Mutations in a nanobody against an archaeal ParE toxin

The target was the ParE toxin of an archaeal type II toxin-antitoxin system, parDE: MINKEFIVQLSPELFKSKIEIEAELQNGNKTNEKLYSLILKAIQFLKEKRTGAPISKKLPIYEYYEKKYEITNLFMMDLTRGSRGFYTIVSGGELKVLQIILEVEETHKGYERKGKYN

The starting nanobody, numbered sequentially along its chain, was: QVQLVETGGGLVQPGGSLRLSCTASGFDFLFSGMNWVRQAPGKGLEWLSRIGALGAITKYADSVKGRFTISRDNAKNTLYLQMNSLQPDDTAVYFCARNEKPGGDTSLDSFSWGQGTQVTVSS

Backbone model:
Amino acid sequence: MINKEFIVQLSPELFKSKIEIEAELQNGNKTNEKLYSLILKAIQFLKEKRTGAPISKKLPIYEYYEKKYEITNLFMMDLTRGSRGFYTIVSGGELKVLQIILEVEETHKGYERKGKYN
Amino acid sequence: QVQLVETGGGLVQPGGSLRLSCTASGFDFLFSGMNWVRQAPGKGLEWLSRIGALGAITKYADSVKGRFTISRDNAKNTLYLQMNSLQPDDTAVYFCARNEKPGGDTSLDSFSWGQGTQVTVSS
Repeated sequence: MINKEFIVQLSPELFKSKIEIEAELQNGNKTNEKLYSLILKAIQFLKEKRTGAPISKKLPIYEYYEKKYEITNLFMMDLTRGSRGFYTIVSGGELKVLQIILEVEETHKGYERKGKYN
Repeated sequence: QVQLVETGGGLVQPGGSLRLSCTASGFDFLFSGMNWVRQAPGKGLEWLSRIGALGAITKYADSVKGRFTISRDNAKNTLYLQMNSLQPDDTAVYFCARNEKPGGDTSLDSFSWGQGTQVTVSS
């Protein structure tokens, strides 16, 4: 069994968000602190070599990233209390595997749910 | 600043092989679709091949399918074109090109271009 190097990366949009939130936090603005924590948890999930559940090609999030980045697979990781992360896996060259976190979603609560679909 | 630098061209006999390389900088290579395009003497630009962002999807023009192989090394920011079974009508300047917009558009008007590398197939 050949050992492969696993490399965790963020999509450009998610990376930009992470950097912007870090600047906000340094300035005492904690508005996006939960989202930042979820990004870090998503990174840790993959660094611990955990495996997410595959996502159907029929779902809008798959279609969106298929069009945008021509992905051929998509996985979901459960983070905390229904928050989710989505990533794709591609070859990074010989003996390298790239795990690319495309998006994290916070759990939505509130009036728009009325509980009908949960 | 987007930069694309092609290397690996040269003179080769009919039936021979060459591998072209294109080193990329100044943009997010991993998340960009990449292309090879050639221009034969006295002719217009001919799109040859595309490899998608992330590298999972490839596409080839009928004229080179089965003989040419596009690949990328995302860790080295390098695009490759392996050319086999070369014939005199493959003689051209070969360009590395980046899709400027997301998606699989192969329109030549939407590319950022390298300087090109000459391939000459002659006995």

All structures and effects on binding were computed rather than measured, and they may be mistaken.

The first design, D28K with G103W, was a far poorer predicted binder than the start. Binder D28 in CDR1 had only grazed target P12, and G103 in CDR3 had grazed target K67, K68 and E70. The variant could not be placed reliably, so the contacts singled out neither mutation.

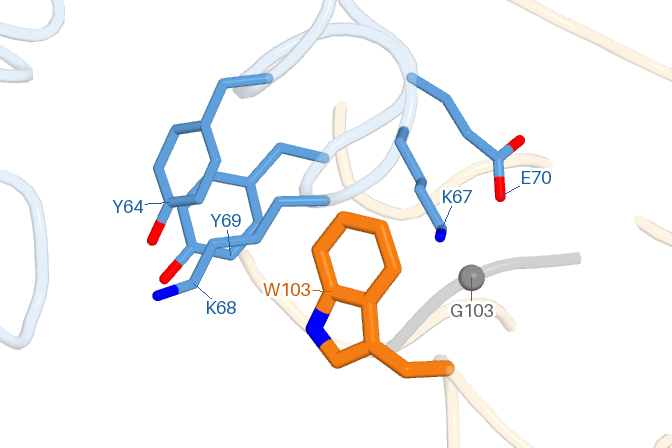
G103W is overlaid on the earlier pose near target K67, K68 and E70, with the old side chain gray, the new one orange and target residues blue. The close-ups each come from a single predicted structure, whose polar contacts are dashed; some don't hold up in repeat predictions, and the text doesn't count them.

With F31W and I57G, predicted affinity was lower than at the start, and no dependable pose emerged. Binder F31 had rested against target S11, P12, Y69 and I100, and I57 in CDR2 against target E70 and T72. Tryptophan may have been too bulky, or the isoleucine's packing may have been missed.

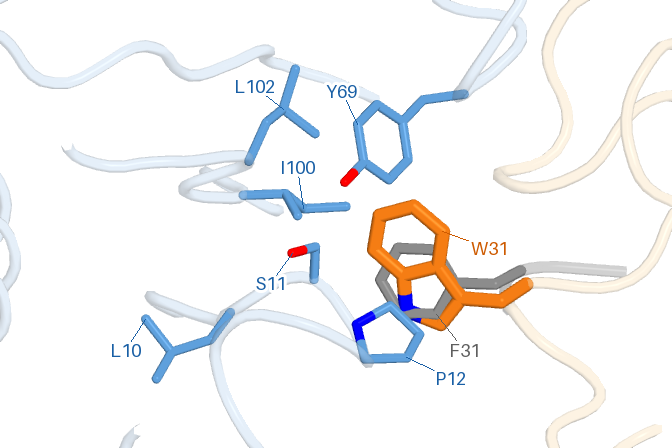
F31W is shown with target S11, P12, Y69 and I100.

The CDR3 pair P102Y and G104P improved the modelled interface and was carried forward. Where proline had merely brushed target K68, binder Y102 packed against K68 and Y69, plausibly because a ring suits both a lysine's carbon chain and another ring. Binder P104 lightly touched target K67 and E70 and may have stiffened the loop. Backbone hydrogen bonds also appeared from binder A53 to target E70 and between binder G103 and target K68. Neither mutation could be credited alone.

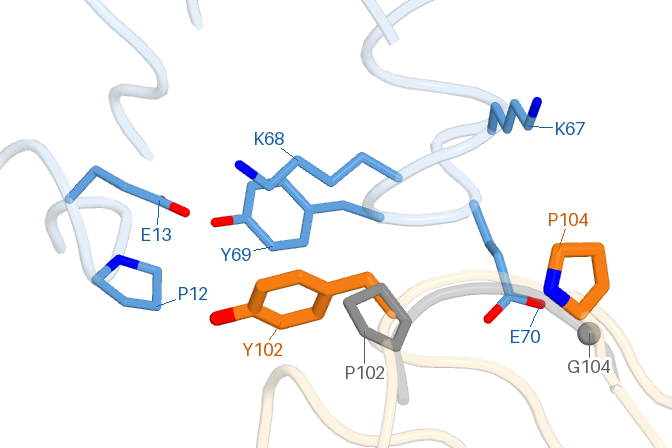
P102Y and G104P are shown with target K67, K68, Y69 and E70.

Adding G55N in CDR2 was favored by the calculation, giving a new best design so far. The glycine had made no lasting contact, whereas N55 lay against target E70 and formed a hydrogen bond with it, backbone to backbone. Binder D28 also settled onto target P12. These gains apparently outweighed the loss of the binder's G103 hydrogen bond and of packing by A53 on target Y69 and A56 on target T72.

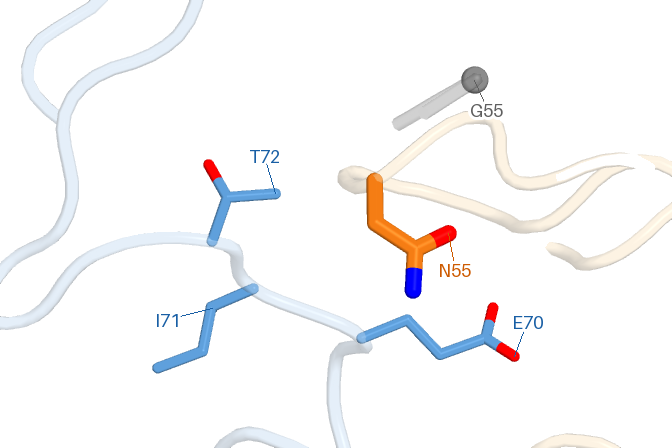
G55N is shown with target E70, I71 and T72, with the old binder overlaid on the new pose.

G52R with Y102H was predicted to impair binding severely relative to the best design so far, and left the pose uncertain. Binder G52 in CDR2 had just reached target E70. Arginine might complement that acid but may have had no room, while histidine offered target K68 and Y69 a smaller, more polar ring.

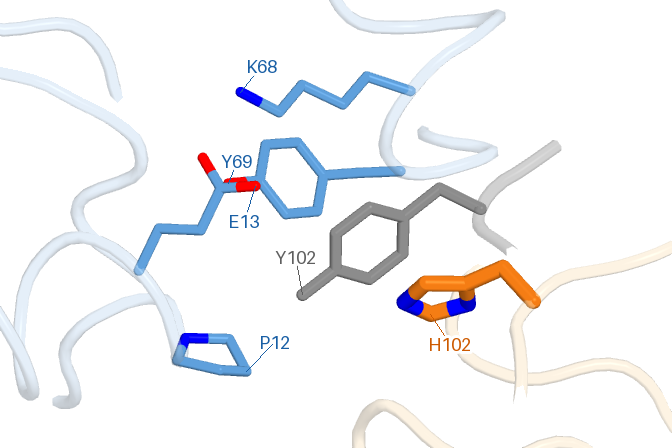
Y102H is shown with target P12, E13, K68 and Y69.

The modelled interface deteriorated sharply with the single CDR2 mutation L54V. Leucine had reached a hydrophobic group of target residues, I71, V90 and I100. Valine kept V90 and met Y69 but lost the other two, suggesting that this patch needed length as well as nonpolar character.

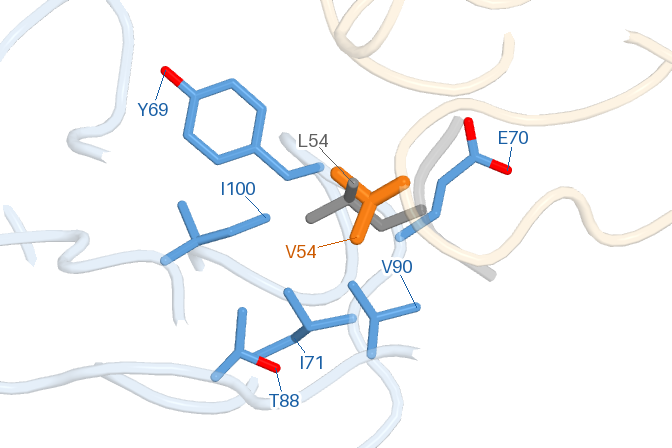
L54V is shown with target Y69, I71, V90 and I100.

Combining F31I and Y102L gave a far poorer predicted binder than the best design so far. Binder I31 kept target P12 and I100 but lost S11 and Y69. Binder L102 kept target Y69, lost K68 and made a backbone hydrogen bond to E13. The nanobody shifted, gaining contacts that included a hydrogen bond from D28 to target Q9, but losing the one from A53 to target E70. The two rings may together have held the earlier orientation.

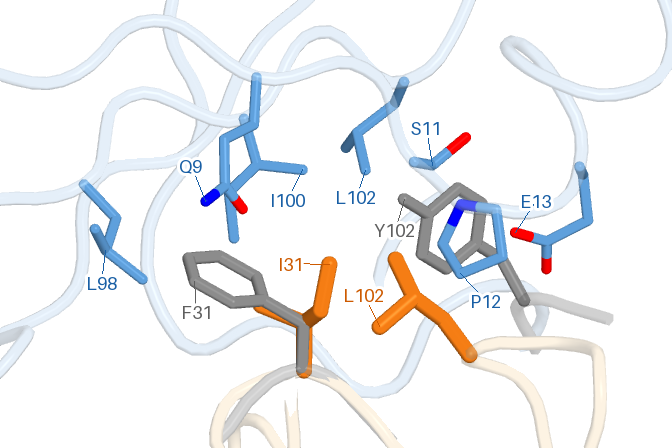
F31I and Y102L are shown with target S11, P12, E13 and I100, with the old binder overlaid on the new pose.

R50Y in CDR2 was strongly disfavored by the calculation. Arginine had formed a salt bridge with target E70, and tyrosine replaced it with a hydrogen bond. A neutral donor thus seemed a poor substitute for a positive charge opposite this carboxylate.

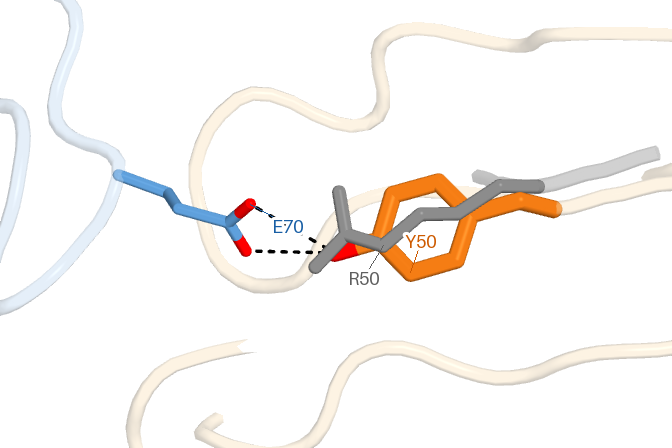
R50Y is shown with target E70.

Predicted affinity was much lower with L30Y and Y102W. Binder L30 in CDR1 had only skimmed target Q9, L98 and I100, while Y102 had sat against target K68 and Y69. Either larger side chain could have crowded the interface, but without a trustworthy pose the cause remained open.

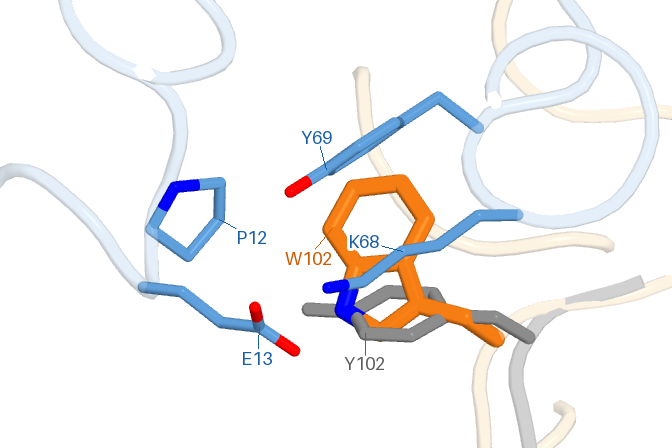
Y102W is shown with target P12, E13, K68 and Y69.

The design carrying N55K and G103Y was a much poorer predicted binder and had no reliable placement. Lysine may have disturbed the backbone pairing of binder N55 with target E70. Tyrosine replaced a flexible glycine beside target K67, K68 and E70, and could have distorted CDR3.

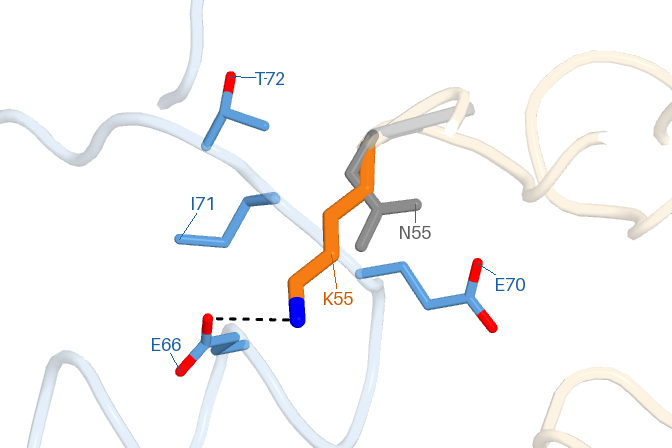
N55K is shown with target E66, E70, I71 and T72.

A53L with the reversion N55G made the modelled interface deteriorate greatly. Binder L53 packed against target Y69 as well as E70, but lacked alanine's backbone hydrogen bond to E70, and G55 made no stable contact. Both CDR2 backbone bonds to E70 were therefore gone, and renewed packing by binder A56 on target T72 and I57 on target E70 apparently did not compensate.

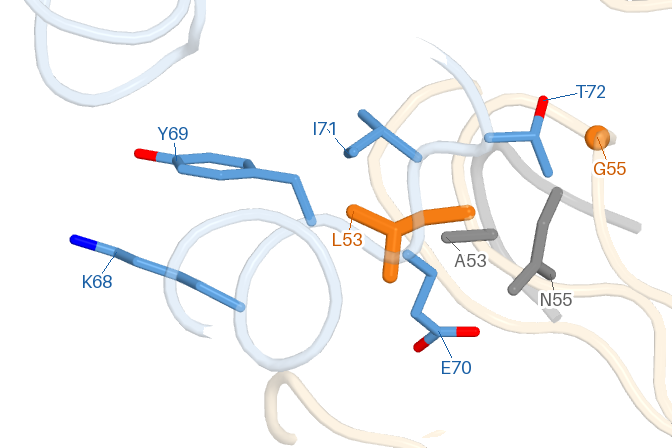
A53L and N55G are shown with target Y69, E70 and T72.

Y102N with G103Y was predicted to impair binding. Binder N102 gave up the packing against target K68 and Y69, and Y103 only grazed target K67. Although binder L54 gained a backbone hydrogen bond with target E70, a ring one position along seemed unable to replace the one at 102.

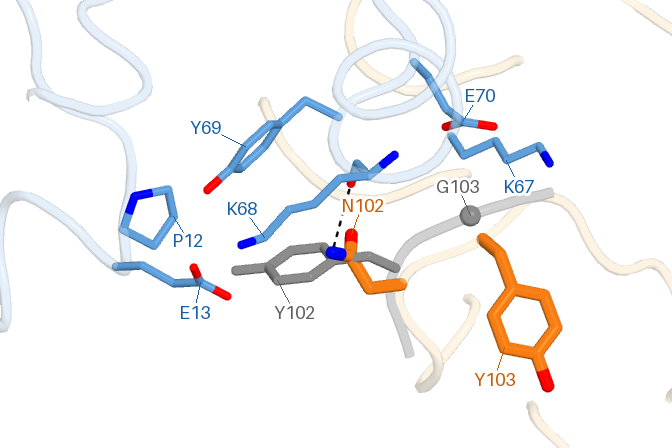
Y102N and G103Y are shown with target K67, K68, Y69 and E70.

Y102L with P104A was disfavored by the calculation, leaving the G55N design as the best so far. Binder L102 still lay against target K68 and Y69, and A104 gained a backbone hydrogen bond to target E70. The contacts did not explain the decline, though the flat ring or proline's rigidity may have mattered.

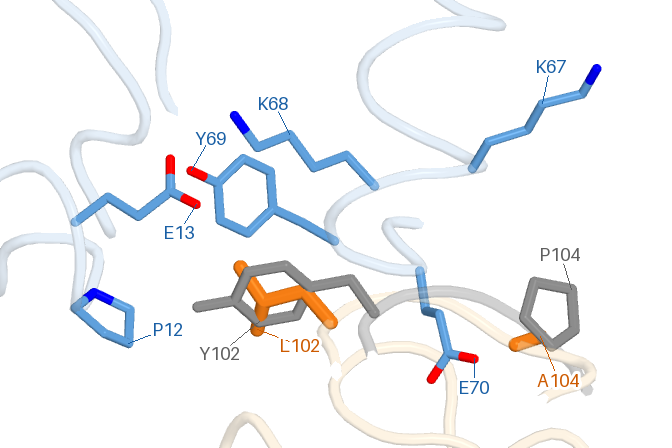
Y102L and P104A are shown with target K67, K68, Y69 and E70.

With G52D and G103S, predicted affinity was far lower and no convincing pose was found. Both binder glycines had lightly touched target E70, which aspartate might repel. However, the design with arginine at 52 had also fared badly, so limited space or a need for glycine's backbone freedom fitted better than charge alone. Neither glycine was ever mutated by itself.

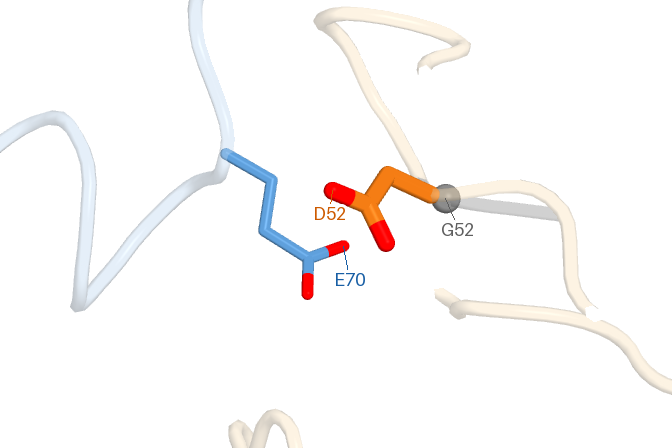
G52D is shown with target E70.

A53L with L108M was predicted to improve binding, and both mutations were kept. Binder L53 again exchanged a backbone hydrogen bond to target E70 for added packing on Y69, while Y102 gained a hydrogen bond to target E13. Position 108 in CDR3 made no persistent target contact as either residue. The contrast with the earlier A53L design suggested that losing N55 had caused that decline, although an indirect benefit from M108 could not be excluded.

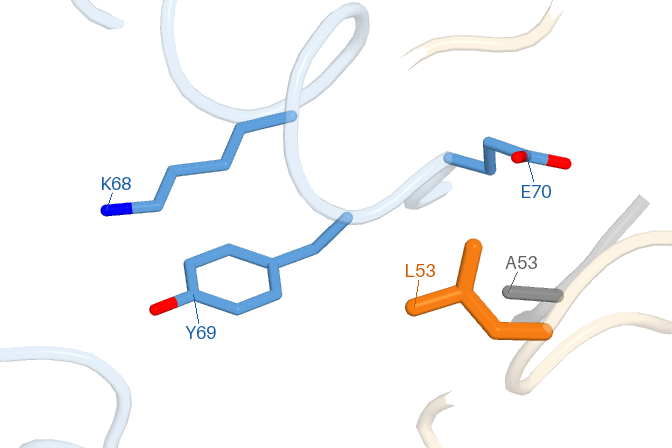
A53L is shown with target K68, Y69 and E70.

The best design overall, a far better predicted binder than the start, carried A53L, G55N, P102Y, G104P and L108M and had a confidently modelled interface: QVQLVETGGGLVQPGGSLRLSCTASGFDFLFSGMNWVRQAPGKGLEWLSRIGLLNAITKYADSVKGRFTISRDNAKNTLYLQMNSLQPDDTAVYFCARNEKYGPDTSMDSFSWGQGTQVTVSS

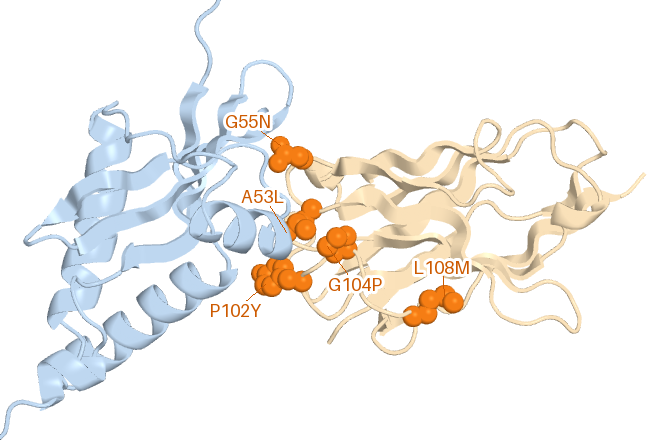
The final complex is shown with the target pale blue, the binder pale orange and the side chains that differ from the start as orange spheres.

The predictions favored a binder that gave target E70 polar partners and covered the surface around target Y69 with nonpolar groups. For E70, that meant a positive charge at binder position 50 and asparagine at 55, which in the final model hydrogen-bonded to the E70 backbone and rested on target T72. The nonpolar cover came from binder L53, a full-length leucine at 54 reaching target I100, and F31 spanning target S11, P12, Y69 and I100. Tyrosine at binder position 102 combined packing on target K68 and Y69 with a hydrogen bond to E13.

The clearest changes to avoid, according to the calculation, were removing the charge at binder position 50 and shortening the side chain at 54. Designs that replaced binder F31, N55 or Y102, or added side chains at G52 or G103, were also disfavored, though that evidence came from paired mutations.